The starting design was a 119-residue nanobody (VHH) modelled against a putative secreted protein from Enterobacteriaceae, of which the sequence here may be a single domain. It sat across the target's strands, using all three CDRs and part of its framework.

Target: MAIAFRIIAGRDDQSVALLAWPIAWGETGVMSFMIDQQDRVYQANLGEESAAKAQEITRFTPDADAGWQVAEP

Starting nanobody: QVQLQESGGGLVQAGGSLRLSCAASGFTASFKIDGWYRQAPGKEREFVAWILQKGSAIYADSVKGRFTISRDNAKNTVYLQMNSLKPEDTAVYYCARLVLEGRELYLYWGQGTQVTVSS

Structure prediction before any mutation:
Amino acid sequence: MAIAFRIIAGRDDQSVALLAWPIAWGETGVMSFMIDQQDRVYQANLGEESAAKAQEITRFTPDADAGWQVAEP
Amino acid sequence: QVQLQESGGGLVQAGGSLRLSCAASGFTASFKIDGWYRQAPGKEREFVAWILQKGSAIYADSVKGRFTISRDNAKNTVYLQMNSLKPEDTAVYYCARLVLEGRELYLYWGQGTQVTVSS
Repeated sequence: MAIAFRIIAGRDDQSVALLAWPIAWGETGVMSFMIDQQDRVYQANLGEESAAKAQEITRFTPDADAGWQVAEP
Repeated sequence: QVQLQESGGGLVQAGGSLRLSCAASGFTASFKIDGWYRQAPGKEREFVAWILQKGSAIYADSVKGRFTISRDNAKNTVYLQMNSLKPEDTAVYYCARLVLEGRELYLYWGQGTQVTVSS
């Protein structure tokens, strides 16, 4: 599987969002994504430790200081 | 039984165009994200494009401006319009559907369709 997905909490406690990250960073993809049900999308290059960093994320709170930026089409 | 079936692959000269289709059947979940991936010989399967629940699209940098993903919900079909094709686009293209049912995610794959771009 080239990209992994996991459910995370949305911006409030009653909503859900998706976290996506490349299984093999640099090989199967580079960017990780946070995606909500209204198609708000943030992306970040989490580097070689993308999977480990992804496991620490539990909520749709894209933090610019951690490299999360609005994804452009 | 859920199924994704790709079609529209083939041989095309560089600079040409192809339109891939992915017909979905048997799915009951309303929340979905559809996408296209590709795998060239000897390489890992890589992300190409997603179309999100509300119709927004996300593209890999290598295909932005050349490929367009779209969806026709009435026909349960997802499309990939591929323009300005290059030899490096040669790969088996797979459609995929991510669905949320209850509290679980399920990722389904099609069987793949070959795209070959000759120089």

Numbering runs sequentially along each chain and follows no antibody scheme. In CDR2, W50 lay on a hydrophobic surface formed by the target's I3, F5, A20, F33 and I35, with L52 and I58 on either side. Binder residues 53 to 56 offered backbone hydrogen bonds to the target's D39. CDR1 reached target residues L18, I35 and Q37, while leucines from CDR3 covered the stretch from F5 to I7.

Nothing was measured in a lab: the structures were predicted, and each effect was judged from the computed interface. Each step was made on, and compared with, the best design so far, called the current lead.

## Step 1: F31Y

The F31Y variant was predicted to bind the target better and became the current lead. In CDR1, phenylalanine had touched the target's L18 and Q37, whereas tyrosine rested on Q37 alone. A hydroxylated ring may suit this polar loop, although no new hydrogen bond appeared to account for the gain.

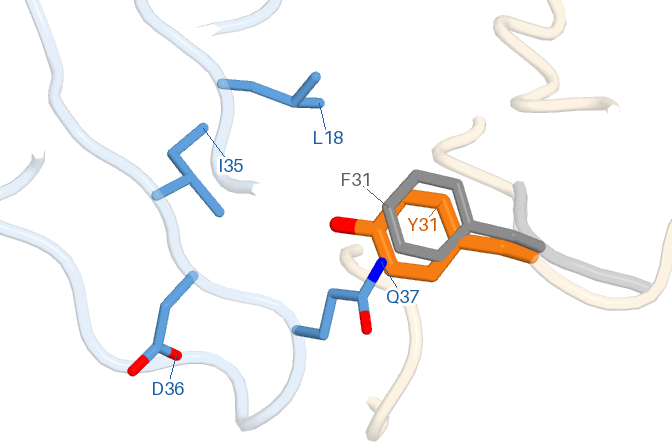
F31Y beside target L18, I35 and Q37, with the old side chain in gray, the new one in orange and target residues in blue. Each close-up shows one of several predicted models, with close polar atoms joined by dashes; the discussion ignores those that don't recur across predictions.

## Step 2: L107D

Engineered into the current lead, L107D tightened predicted binding considerably and was carried forward. Both side chains at this CDR3 position lay against the target's M1. The new contacts arose in the framework, where E46 met target T28 and F47 formed a backbone-to-backbone hydrogen bond with it. Aspartate may therefore have helped by changing how the nanobody was seated.

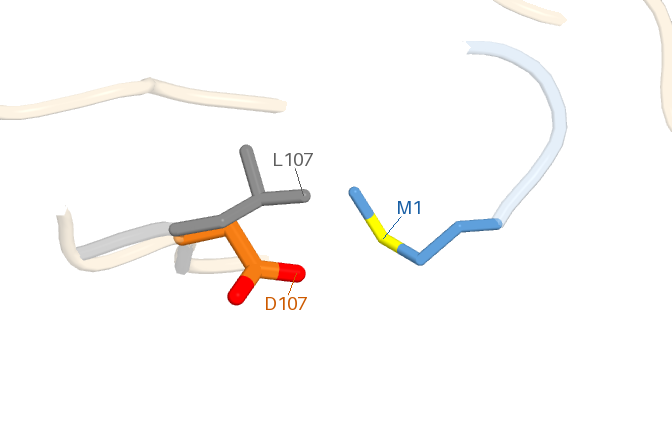
L107D next to the target's M1.

## Step 3: S56R+I58V

S56R+I58V was expected to improve binding, and both mutations joined the current lead. Arginine kept the backbone hydrogen bond to target D39, bonded to the backbones of D39 and A71, and leaned on V41. The smaller valine still touched the target's F33 and V41. Arginine's reach is a plausible explanation, but the two CDR2 mutations came together and share the credit.

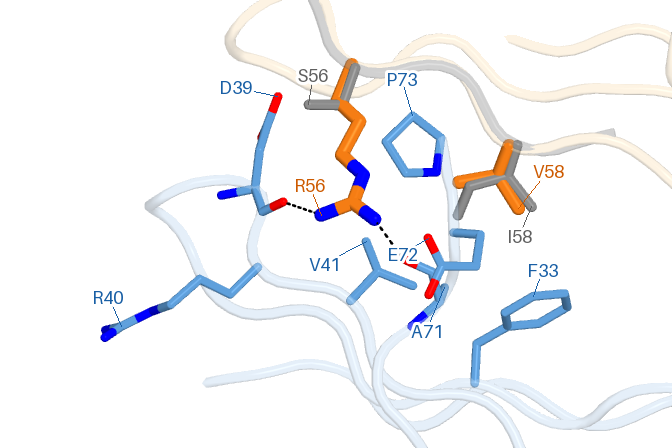
S56R+I58V among target residues F33, D39, V41 and A71.

## Step 4: L52Q+L105I

For L52Q+L105I, the modelled interface was far worse, and the pair was dropped. L52 had rested on target I35 and D39, and L105 on F5, R6, I7 and L18. The variant could not be placed reliably, so its contacts are unknown. An amide beside I35 could be costly, though this step alone could not separate the two mutations.

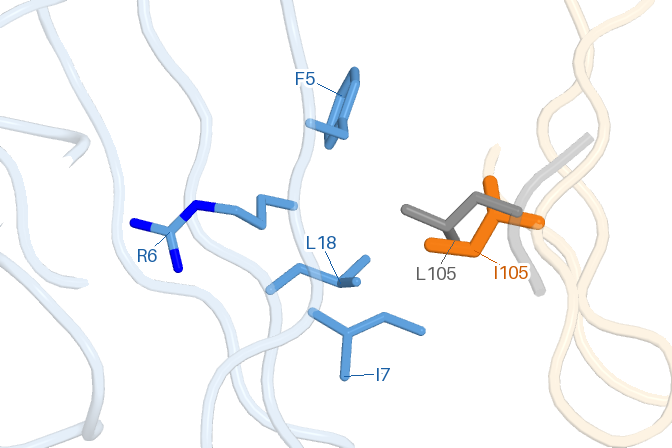
L105I, laid onto the earlier design's pose, with target F5, R6, I7 and L18.

## Step 5: Y31N+Q53K

Introducing Y31N+Q53K greatly loosened predicted binding, so the current lead stood. Both new residues hydrogen-bonded to target Q37, and position 53 kept its backbone bond to D39. However, the aromatic ring against Q37 was gone, and binder V58 lost touch with target V41. The added polar contacts apparently did not compensate, and either mutation could have been responsible.

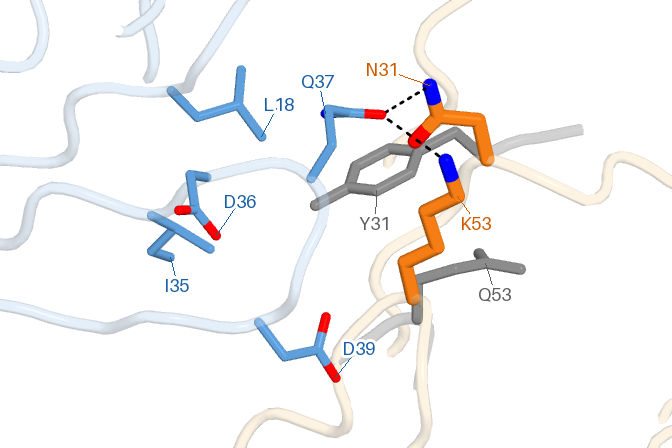
Y31N+Q53K near target L18, Q37 and D39.

## Step 6: R56N

R56N was expected to weaken binding and was not kept. Asparagine preserved the contacts with target D39 but reached neither V41 nor the backbone of A71. This suggested that arginine's length, with a hydrogen-bonding group at its tip, was useful for linking separate parts of the target.

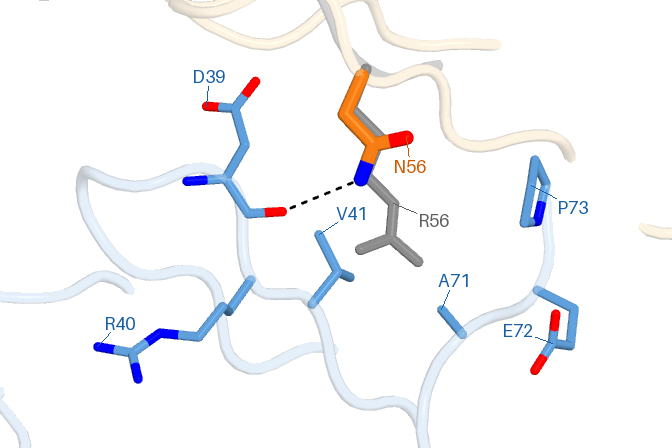
R56N with target D39, V41 and A71.

## Step 7: K54T

The K54T variant was computed to bind far worse and was set aside. Lysine had lain along target Q38 and D39. Threonine gave up Q38 and added a hydrogen bond to D39, as did binder Y31, but G55 and R56 both lost their backbone bonds to that aspartate. A β-branched residue may have distorted the CDR2 turn that held it.

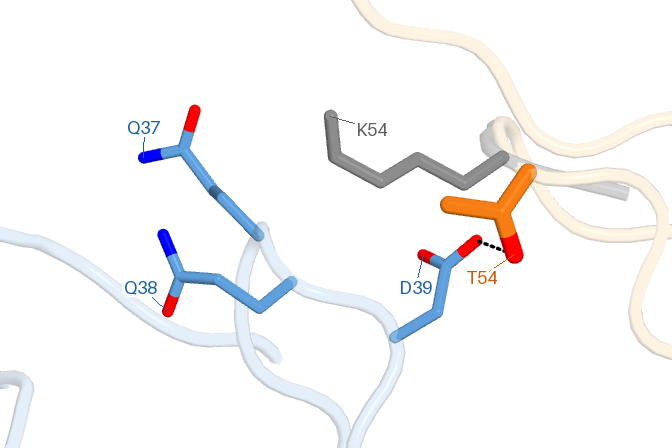
K54T against target Q37, Q38 and D39.

## Step 8: Q53N

Placed in the current lead, Q53N roughly preserved predicted binding and was not adopted. Asparagine only grazed target D39, without the earlier backbone hydrogen bond. Elsewhere, binder Y31 moved from target Q37 to L18, W109 left target M1, and E44 came near the like-charged target E27. The backbone bond at 53 thus seemed dispensable in this arrangement.

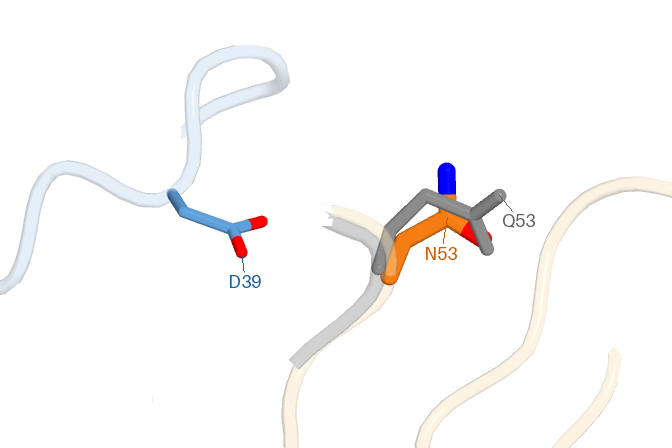
Q53N beside the target's D39.

## Step 9: Q53H

Q53H was expected to leave binding about as it was, so glutamine stayed. Histidine retained the backbone hydrogen bond to target D39. Binder Y31 picked up target L18, while V58 and W109 lost their contacts with V41 and M1, respectively. Position 53 appeared to accept polar, largely neutral side chains of different shapes.

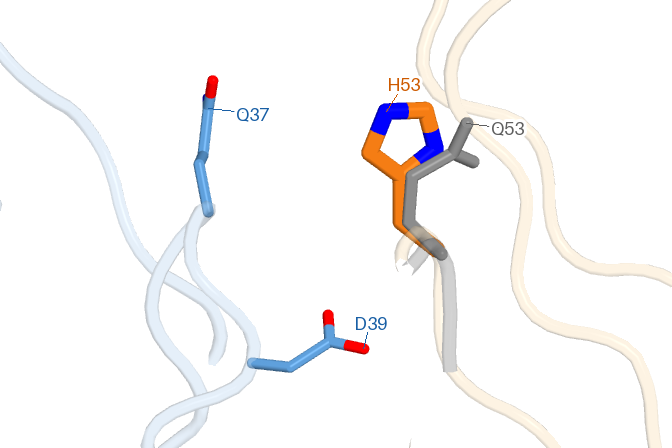
Q53H with target Q37 and D39.

## Step 10: Q53R

With Q53R, the predicted interface was much poorer, and the mutation was discarded. Arginine kept the backbone bond to target D39 and added a hydrogen bond to the backbone of Q37, while binder E44 came away from target E27. These changes hardly explain so large a drop. A long, positive side chain may be unwelcome here, which would also fit the variant containing Q53K.

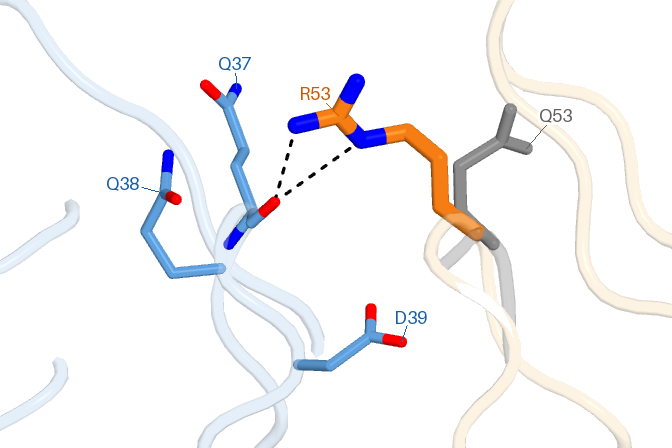
Q53R alongside target Q37, Q38 and D39.

## Step 11: K54D

Built into the current lead, K54D sharply loosened modelled binding and was rejected. No dependable bound arrangement emerged to compare with lysine's contacts on target Q38 and D39. Repulsion from D39 is a reasonable guess, but since neutral threonine also fared badly, lysine's shape probably mattered along with its charge.

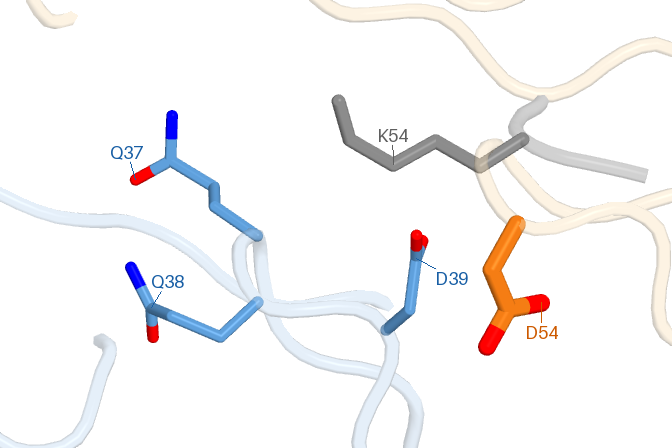
K54D near target Q37, Q38 and D39.

## Step 12: V58F

V58F was expected to weaken binding substantially, and valine remained. The ring kept contact with target V41 but exchanged F33 for A71. Binder F47 also lost target F33, W50 lost I35, and E44 lost E27. Phenylalanine was probably too bulky for this site and displaced its neighbours from the hydrophobic surface.

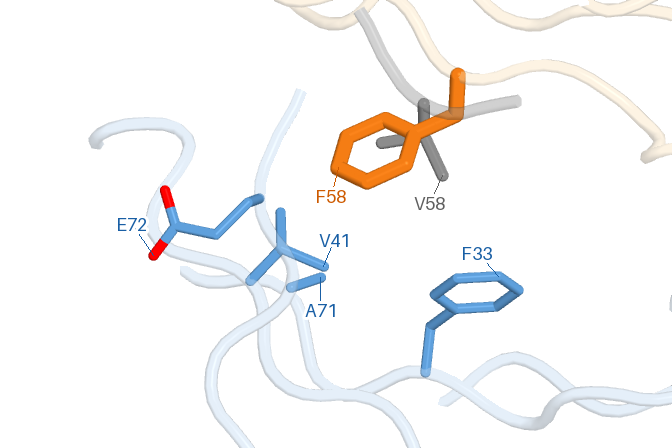
V58F among target F33, V41, A71 and E72.

## Step 13: G55A+R56Y

The G55A+R56Y variant was predicted to bind far worse and went no further. Both original residues had bonded to target D39 through their backbones, but the variant's position on the target was too uncertain to assign contacts. Alanine may have strained a turn suited to glycine, or tyrosine may have failed to replace arginine's link to target A71. Neither effect was isolated.

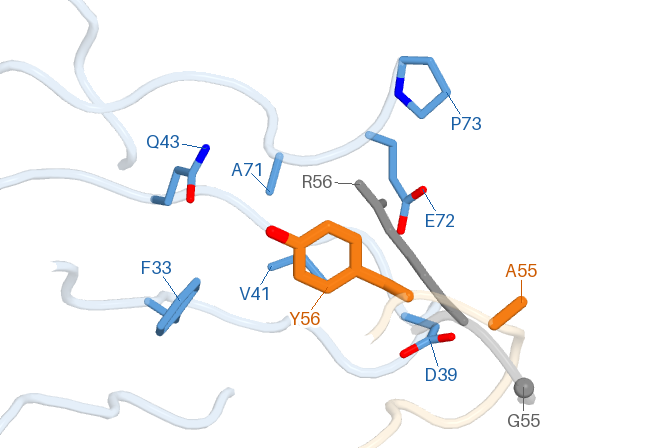
G55A+R56Y with target F33, D39, V41 and A71.

## Step 14: D107P

In the current lead, D107P loosened computed binding by a wide margin, so aspartate was retained. Aspartate had sat against target M1, whereas proline made no lasting contact with the target. Proline also removes the charge and restricts the backbone, and either change could have unsettled the end of CDR3.

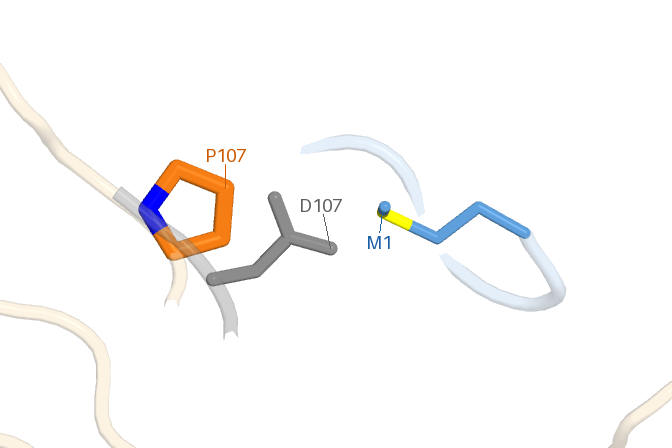
D107P beside the target's M1.

## Step 15: I33T+E104F

I33T+E104F was expected to weaken binding severely and was not carried forward. In CDR1, I33 had only brushed target F5, L18 and I35, and threonine made no consistent contact. In CDR3, residue 104 skimmed target I7 both before and after. Binder Y31 shifted from target Q37 to L18, and E44 and E46 lost their packing on target E27 and T28. The pair may have altered the overall seating, though the faint local contacts do not show how.

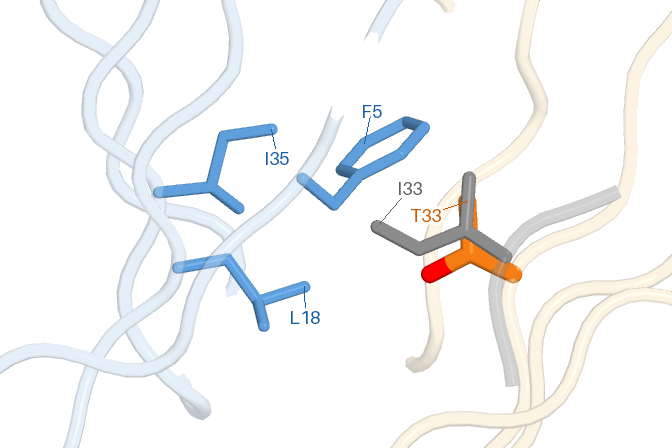
I33T facing target F5, L18 and I35.

## Step 16: R56I

For the R56I variant, modelled binding was far worse, and arginine stayed. Isoleucine still touched target D39 and bonded to it through its own backbone, but lost V41 and the hydrogen bonds to the backbones of D39 and A71. Binder Y59 gained target P73, while W50 lost A20. Asparagine had cost less, perhaps because it could still hydrogen-bond and was not β-branched.

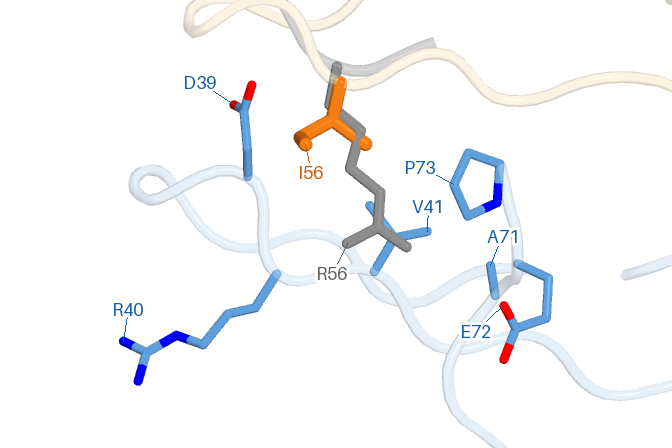
R56I near target D39, V41, A71 and P73.

## Step 17: L105I

Introduced alone, L105I left predicted binding essentially unchanged and did not displace the current lead. Isoleucine covered the same target residues as leucine: F5, R6, I7 and L18. That tolerance pointed to L52Q as the likely source of the loss in step 4, although an effect of the combination could not be excluded.

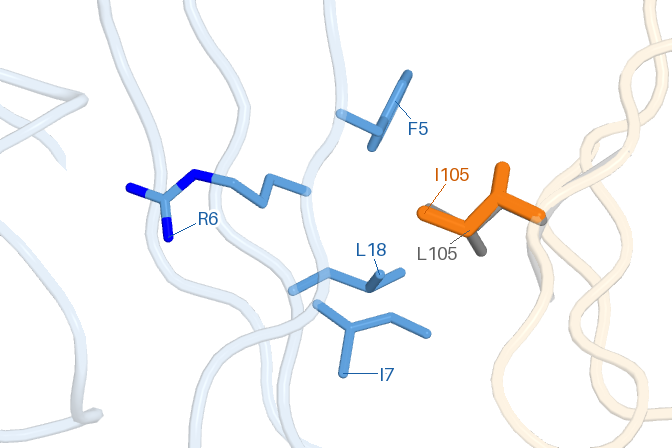
L105I against target F5, R6, I7 and L18.

## Step 18: V58Y+L98N

V58Y+L98N was expected to weaken binding greatly, and neither mutation was kept. Tyrosine held target V41 but left F33 for A71 and E72. Binder Y37 gained target I3, yet F47, W50 and E44 lost the same contacts as with V58F, again suggesting crowding. In CDR3, asparagine still touched target F5 but offered it a more polar surface, which may have added to the cost.

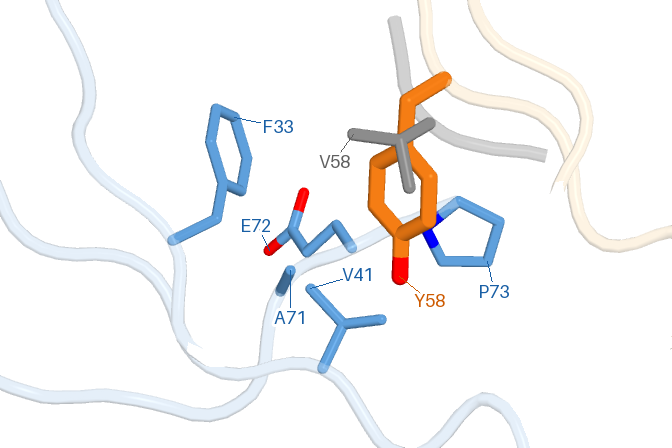
V58Y among target F33, V41, A71 and E72.

## The final design and what the target wants

The top-ranked variant in the series was the one from step 3, carrying F31Y+S56R+I58V+L107D. It was predicted to bind far better than the starting design, with a confidently modelled interface.

Final nanobody: QVQLQESGGGLVQAGGSLRLSCAASGFTASYKIDGWYRQAPGKEREFVAWILQKGRAVYADSVKGRFTISRDNAKNTVYLQMNSLKPEDTAVYYCARLVLEGRELYDYWGQGTQVTVSS

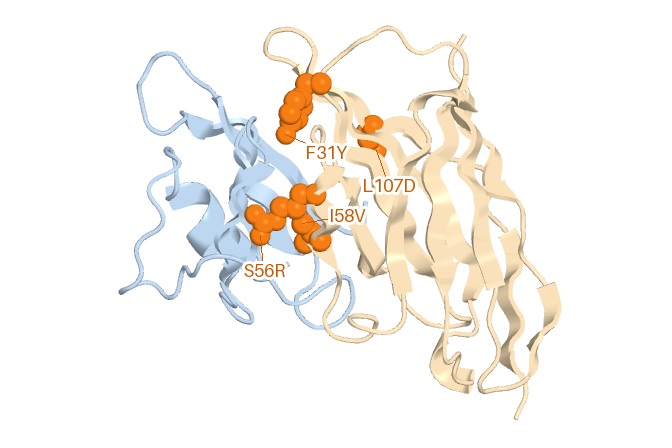
The whole final complex, with the target in pale blue, the nanobody in pale orange and side chains that differ from the start as orange spheres.

The predictions favor a binder that covers the target's strands with hydrophobic side chains and wraps a CDR2 turn around its D39. Binder F47, W50, L52, V58, L98, L100 and L105 supplied the cover, although F47, W50 and L100 were never varied. Position 58 favors a compact aliphatic residue, 52 probably needs to stay hydrophobic, and 105 accepts leucine or isoleucine.

Around target D39, the preferred binder residues are lysine at 54 and arginine at 56, the latter also reaching target V41 and A71. Glycine is the cautious choice at 55, while 53 accepts glutamine, asparagine or histidine. At the edges, the predictions favor tyrosine at 31 against target Q37 and aspartate at 107 beside target M1, with the framework settled on target T28.

They argue against aromatic bulk at binder position 58, arginine and possibly lysine at 53, threonine or aspartate at 54, asparagine and especially isoleucine at 56, and proline at 107. An extra hydrogen bond is not enough to recommend a mutation here, since several variants gained one and were still predicted to bind far worse.